Mutational analysis of a minibinder against a WXG100 family protein

The site posed a problem of mixed chemistry. Its largely helical surface placed nonpolar residues, from small alanines to bulky tryptophans, among acidic and basic side chains. A binder had to cover the nonpolar parts without burying unpaired charges. The target was a WXG100 family type VII secretion target from Williamsia, possibly a single domain of that protein.

Target sequence: MPPEEDLKVTSSDLRHAAQQLSGWETDVSVAASKAETDLQSRSGGWVGDSKKALEKAIGELREHKGSVTSRLTRESKNINNAADRYAKTEKKNAEKIATADHGNKPKLNMDH

Starting binder, 75 residues: MSEEEVKEKVEKIAEKLEKKARKAKKEGNAEKEAAAIVEGELEVILLFEGSPYLLKAMKLFNKKVLKFIDEQPSQ

Modelled complex:
């Protein structure tokens, strides 16, 4: 019998992963927004072509920040949606086991 | 990865930014100078994306960037 044959991803595992992605999204947003604000504050002391170039570069930073945060938000949402589907399957499987055994089956998925 | 390794990586990116920005300023190329500053920010984001050290790395890097900007006259 091969080891790890019962390796399963649970709905709880997926929700934990989504929480981690949401935390990383928040970190990117906080840090990048502060950098944007600080750079924009400094641009007030720049003039002419240098100011225009810095403001354009800040705009590019903002766009890349948005791309990263949007990807993390979408991934977190997709993982939560998968967790919902896994939870439904876990519930149906538990109901099938309880009905088929007719006895009081031991608790399933009791990770604490 | 240790806090010392994070600091070391951030310092390398900051040194690269400063070299590029000083070279661009010497050449009179305002667009390249501004681009060098933002490229450093993006490089740190990409290097630490998905790392528990992202926020710390960004905070350290932002301090270095602002210090560099404040030491450089805009004209």
């Amino acid at each position: 019998m091969p080891p790890e044959e019962d390796l399963k991803v649970t709905s709880s595992d997926l929700r934990h992963a989504a929480q981690q992605l949401s935390g990383w999204e928040t970190d990117v947003s906080v840090a990048a927004s502060k950098a944007e604000t600080d750079l924009q504050s400094r641009s007030g002391g720049w003039v002419g072509d240098s100011k225009k170039a810095l403001e354009k570069a800040i705009g590019e930073l903002r766009e890349h920040k948005g791309s990263v945060t949007s990807r993390l938000t979408r991934e977190s949402k997709n993982i939560n949606n998968a967790a919902d589907r896994y939870a439904k399957t876990e519930k149906k499987n538990a109901e099938k086991i309880a009905t088929a055994d007719h006895g009081n089956k031991p608790k399933l998925n009791m990770d604490h | 990865m240790s806090e010392e390794e994070v600091k070391e990586k951030v310092e390398k990116i900051a040194e690269k930014l400063e070299k590029k920005a000083r070279k661009a300023k010497k050449e009179g190329n305002a667009e390249k100078e501004a681009a060098a500053i933002v490229e450093g920010e993006l490089e740190v984001i990409l290097l630490f994306e998905g790392s528990p050290y992202l926020l710390k790395a960004m905070k350290l890097f932002n301090k270095k960037v602002l210090k560099f900007i404040d030491e450089q006259p805009s004209q």

All structures and binding outcomes were computed, and none was measured in an experiment. The starting design had no reliably modelled position on the target. Each trial mutated the best design so far, called the parent, and was compared with it.

Trial 1. V38L, in the binder's second helix, gave a poorer predicted binder. Leucine added a carbon and moved the branch point away from the backbone while keeping the position nonpolar. Neither parent nor variant docked convincingly, so contacts could not explain the loss.

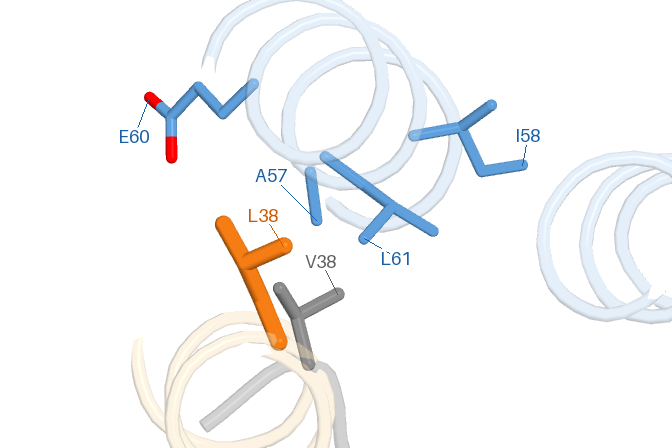
Binder mutation V38L near target A57, I58, E60 and L61, with the old side chain gray, the new one orange and target residues blue. Throughout, dashed lines are the polar contacts of just the one model drawn; the discussion ignores those that don't recur across predictions.

Trial 2. E31S+L55V ranked lower than the parent. The pair removed a negative charge from helix 2 and shortened a nonpolar side chain in helix 3. Serine and valine both favor helices less than the residues they replaced, a possible cost, but the binding mode remained unresolved.

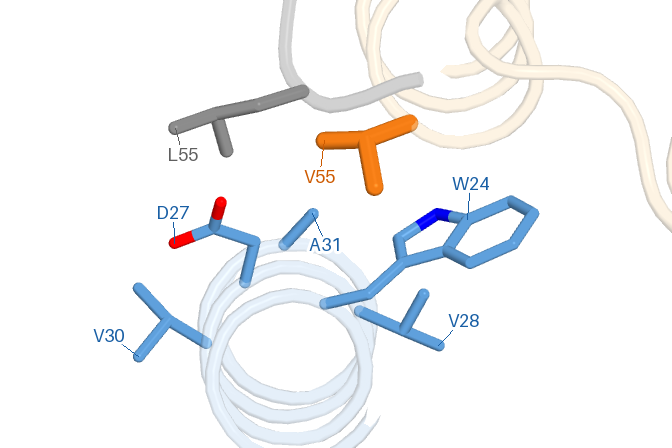
Binder mutation L55V with target W24, D27, V28, V30 and A31.

Trial 3. E31D+A34H, both in helix 2, was inferior by the score. Aspartate kept the charge on a shorter side chain, and histidine put a polar ring in place of a methyl group. With no dependable model of the complex, neither mutation could be singled out.

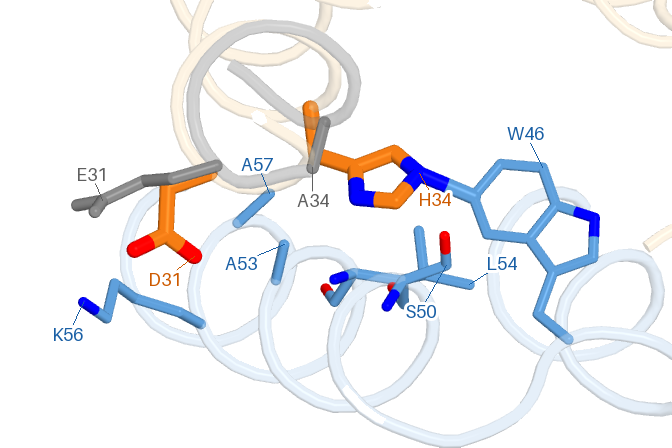
Binder mutations A34H and E31D with target W46, S50, A53, L54, K56 and A57.

Trial 4. L54K+L55E produced a predicted loss. Two adjacent leucines in helix 3 became charged, which may have removed surface useful for nonpolar packing. The binder's placement was again uncertain, and the starting design remained the parent.

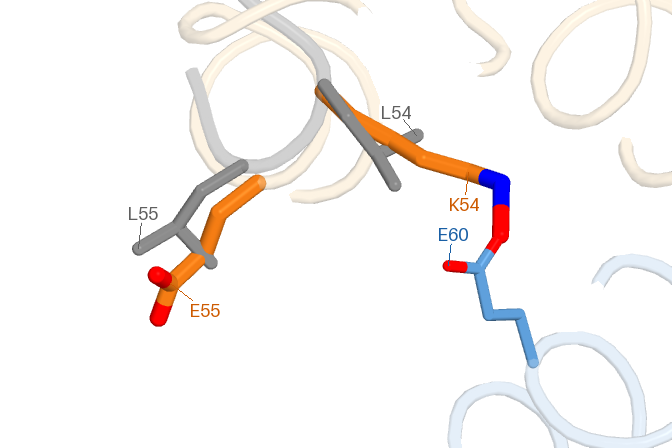
Binder mutations L54K and L55E near target E60, with the old binder laid onto the new pose.

Trial 5. V38T+I69M ranked higher, and both mutations were carried forward. The binder now adopted a well-defined position. Its T38, in helix 2, lay against target A57, I58 and L61, while M69, in helix 3, met target L39, R42 and W46. Threonine retained the compact shape of valine while adding a hydroxyl, and flexible methionine plausibly adapted to the tryptophan ring and the arginine's hydrocarbon stem. Their separate contributions were unknown.

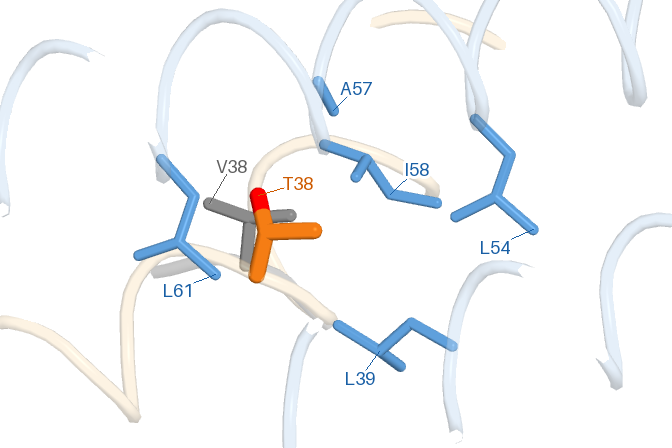
Binder mutation V38T with target L39, L54, A57, I58 and L61.

Trial 6. T38W+N62M was a much poorer predicted binder. In the parent, T38 had touched target A57, I58 and L61, and N62 in helix 3 had contacted target A35 and hydrogen-bonded to D38. The variant no longer docked reliably. Together with V38L, this suggested little room at binder position 38, although losing the asparagine could also have mattered.

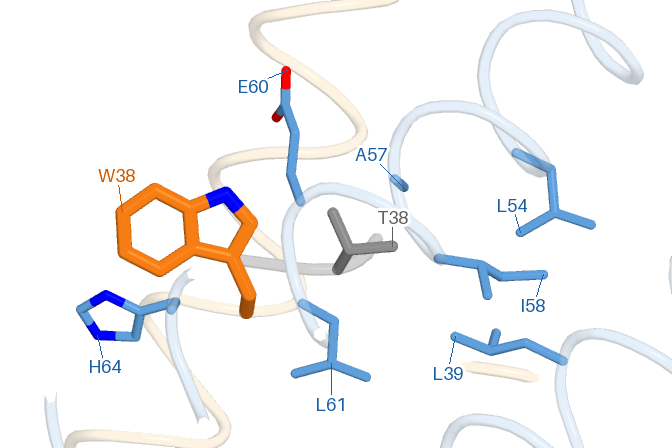
Binder mutation T38W with target L39, L54, A57, I58, E60, L61 and H64.

Trial 7. A30K+D70G was expected to reduce affinity. Binder A30, in helix 2, had only grazed target D49, S50 and A53, whereas D70, in helix 3, had formed a salt bridge with target R42. Glycine could not make that bridge and tends to loosen helices, making it a plausible cause. The variant's placement was uncertain, however, and the lysine was not tested alone.

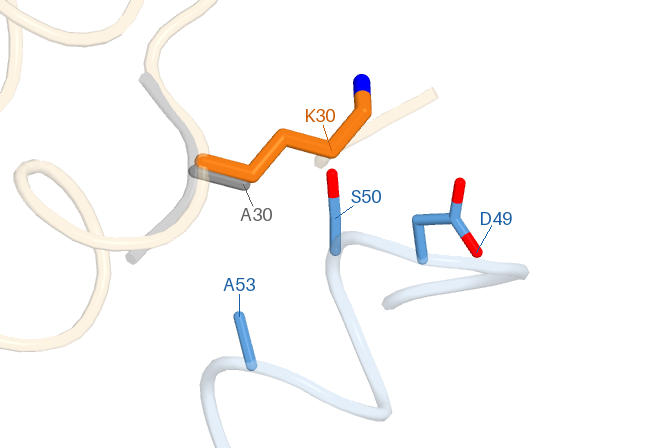
Binder mutation A30K with target D49, S50 and A53.

Trial 8. L66F+Q75L ranked below the parent. Binder L66, in helix 3, had rested on target D38 and R42, and the terminal Q75 had made only glancing contact with target V47 and S50. No credible docking arrangement emerged for the variant. A rigid ring may have fitted less well than leucine against the charged pair.

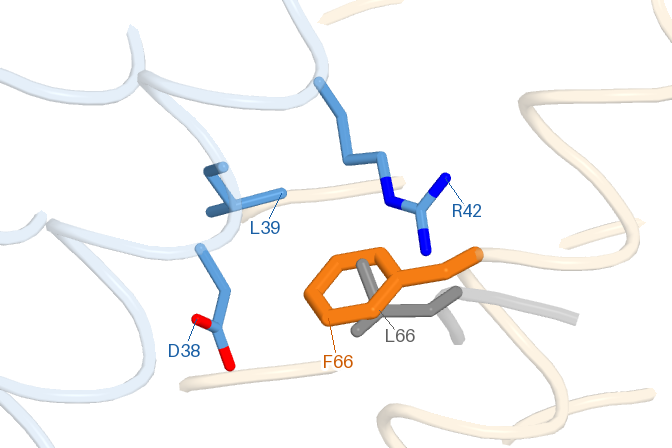
Binder mutation L66F with target D38, L39 and R42.

Trial 9. M58V, in helix 3, gave a large predicted gain and entered the parent. Methionine had spanned target V28, A31 and A32, while valine touched only A31. Elsewhere, binder I37 and E41 gained contact with target L39 and binder I45 reached target A32, although binder N62 left target A35. The shorter side chain probably let helix 2 settle closer to the target, so the benefit appeared to come from neighboring residues.

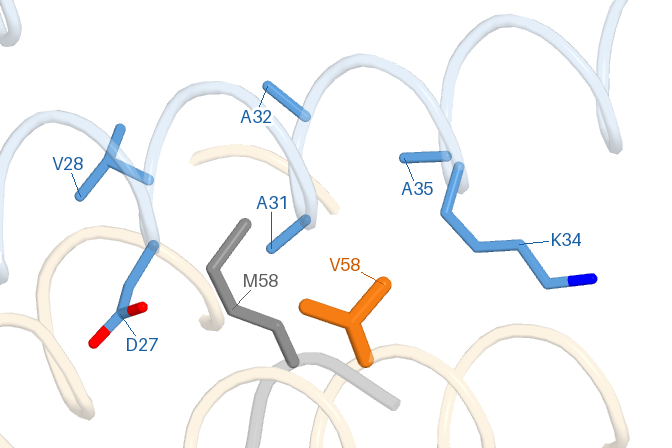
Binder mutation M58V with target D27, V28, A31, A32, K34 and A35.

Trial 10. E49R, in the loop between helices 2 and 3, ranked far lower. The glutamate had formed a salt bridge with target R71 and packed against L72. Arginine kept neither interaction and merely brushed target V28. Bringing a positive charge near target R71 likely added repulsion to the loss of those contacts.

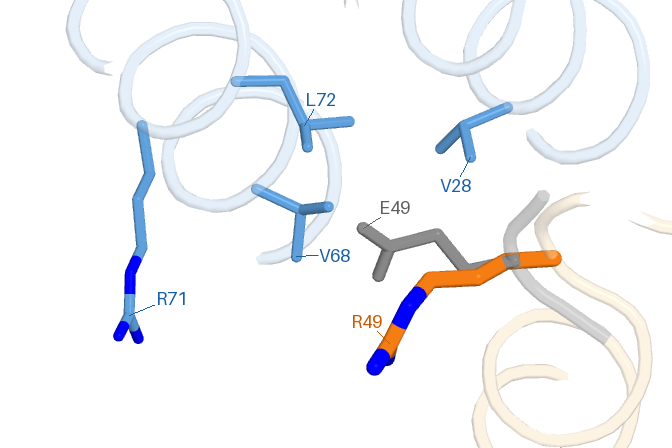
Binder mutation E49R with target V28, V68, R71 and L72.

Trial 11. E49I+Q72H left the ranking essentially unchanged, and the parent was retained. Binder I49 gave up the contacts with target R71 and L72 but packed against target V28. In the binder's tail, Q72 had lightly touched target W46, and histidine made no persistent contact. The salt bridge was thus replaceable in this pairing, perhaps because nonpolar packing compensated.

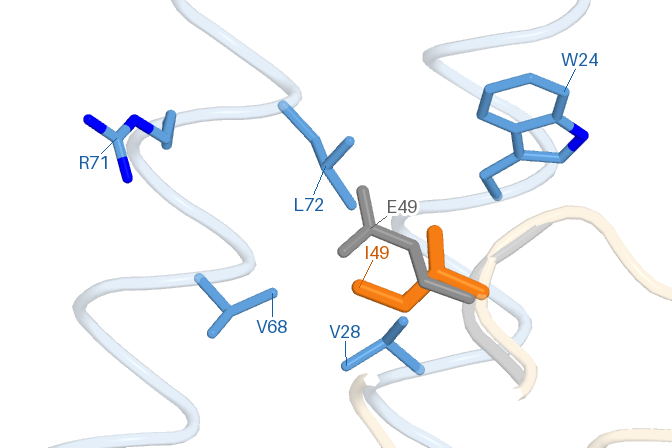
Binder mutation E49I with target W24, V28, V68, R71 and L72.

Trial 12. L17F+N62T was superior by the score, and both mutations were kept. Binder position 17, in helix 1, had no lasting target contact before or after, so any effect was presumably indirect. Position 62 exchanged its hydrogen bond and packing with target D38 for contact with L39, a neighbor suited to threonine's methyl group. Binder T38 gained a hydrogen bond to the backbone of target A57 and packing against E60. Meanwhile, binder E33 and I37 left target W46, and binder A34 left target L54. The interface had apparently shifted, but neither mutation could be credited alone.

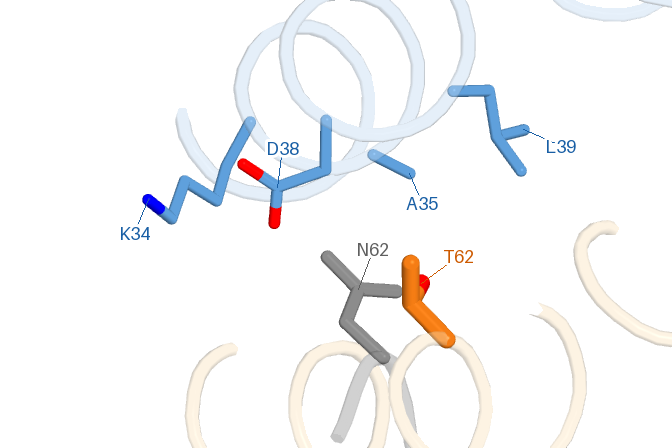
Binder mutation N62T with target K34, A35, D38 and L39.

Trial 13. L66Q+Q75R was expected to reduce affinity sharply. Binder Q66 kept leucine's contact with target R42 and added a hydrogen bond to the backbone of D38. R75 remained peripheral, skimming target S50 as well as V47. Binder T38, however, lost its backbone hydrogen bond and its contact with target E60, packing on A57 instead. The new polar interaction seemingly did not repay that disturbance and the loss of leucine's nonpolar surface.

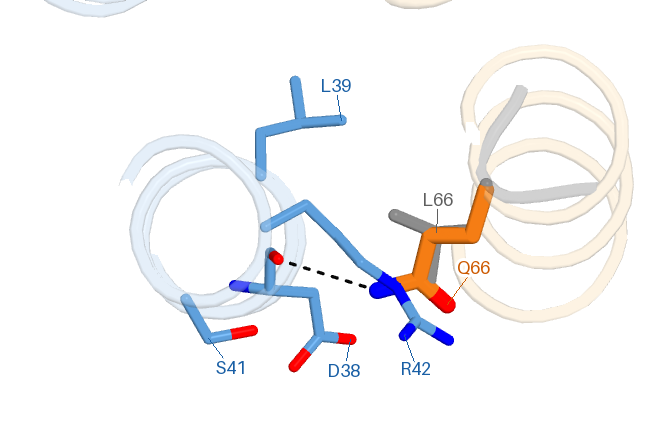
Binder mutation L66Q with target D38, L39, S41 and R42.

Trial 14. I37E+E49L caused a large predicted loss, and the complex could no longer be modelled with confidence. Binder I37, in helix 2, had packed against target L39, and E49 had engaged target R71 and L72. Since isoleucine had been tolerated at position 49, a carboxylate facing target L39 was the likelier cause, though leucine need not behave like isoleucine.

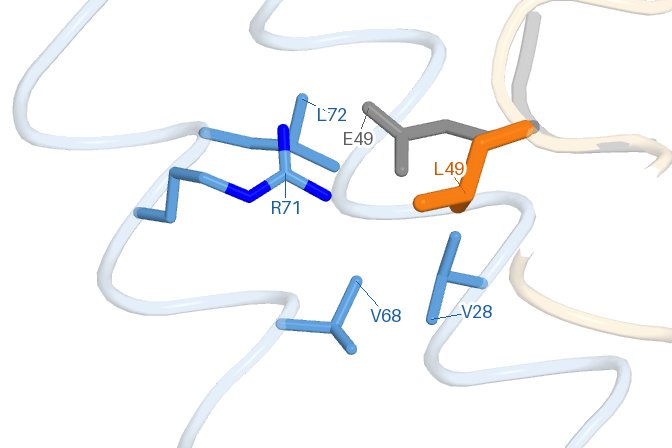
Binder mutation E49L with target V28, V68, R71 and L72, with the variant laid onto the earlier design's pose.

Trial 15. L46F+L55I was markedly inferior by the score. Binder position 46, in helix 2, lost its faint contact with target V68 and R71, and position 55 moved from target A31 and K34 to D27 and V30. Binder T38 again traded its hydrogen bond and E60 contact for packing on target A57. Binder L42 gained target L61, while E49 lost target L72. Both mutations preserved nonpolar character, so altered shape probably displaced the binder.

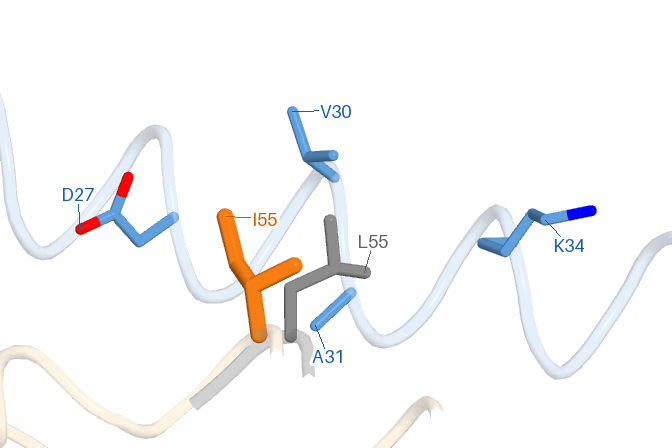
Binder mutation L55I with target D27, V30, A31 and K34.

Trial 16. A30H+E49Y ranked much lower. Binder H30 pressed against target D49 and S50, which alanine had only grazed. Y49 kept contact with target L72 and reached W24 but lacked the salt bridge to R71, and binder L55 gained target V30. The added contacts did not explain the loss, although the rings may have been too bulky for these edges of the site.

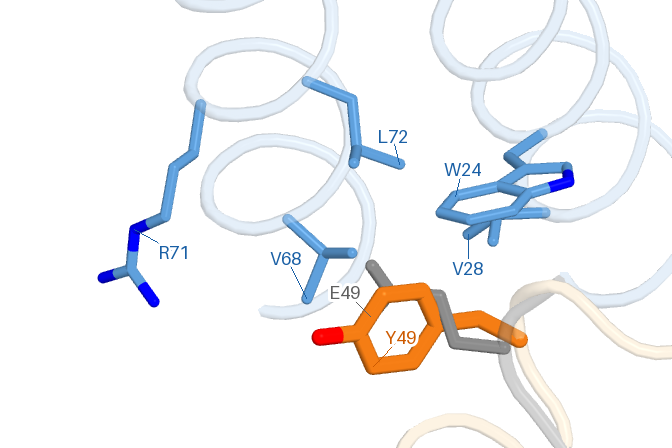
Binder mutation E49Y with target W24, V28, V68, R71 and L72.

Trial 17. I37K+E41F, both in helix 2, gave a far poorer predicted binder with no reliable placement. In the parent, I37 had contacted target L39 and E41 had lain against target L61. As in trial 14, a charge at position 37 may have been incompatible with the leucine opposite. Phenylalanine could also have crowded the interface.

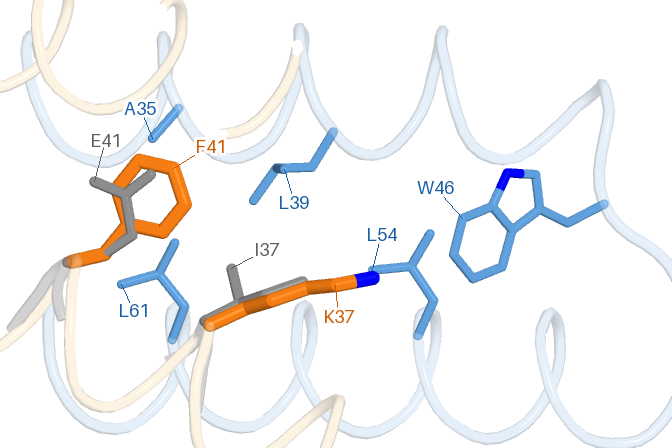
Binder mutations E41F and I37K with target A35, L39, W46, L54 and L61, with the variant laid onto the earlier design's pose.

The best design came from trial 12 and carried L17F+V38T+M58V+N62T+I69M. It ranked far above the start and had a confidently predicted interface.

Final binder: MSEEEVKEKVEKIAEKFEKKARKAKKEGNAEKEAAAITEGELEVILLFEGSPYLLKAVKLFTKKVLKFMDEQPSQ

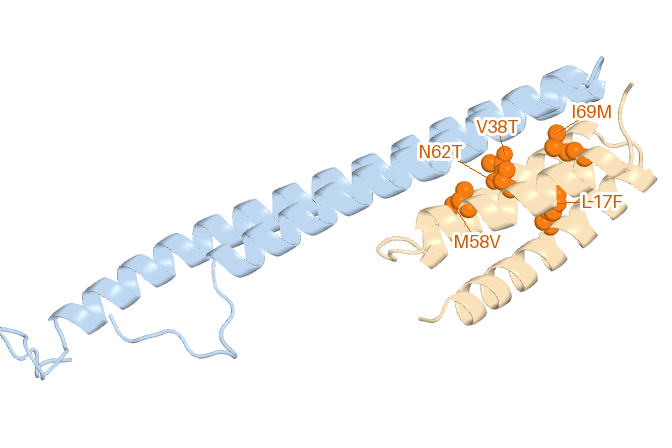
The whole final complex, with the target pale blue, the binder pale orange and side chains that differ from the start as orange spheres.

The predictions favored compact side chains on binder helices 2 and 3. Target L39 was covered by binder I37, T62 and V65, and the target patch of V28, A31 and A32 by binder I45, L54, L55 and V58. Valine in place of methionine at position 58 was the clearest single improvement. At position 38, the preferred threonine offered both packing against target E60 and L61 and a hydrogen bond to the A57 backbone.

Toward the ends of the site, the models favored nonpolar L66 and M69 against target R42, with M69 also reaching target W46. Binder D70 and E49 paired with target R42 and R71, respectively, although isoleucine was tolerated at position 49 in one pairing. The predictions argued against arginine at that position and, less firmly because the mutations came in pairs, against charge at binder position 37, glycine at 70, reshaping L55 or L66, and adding aromatic rings along the interface.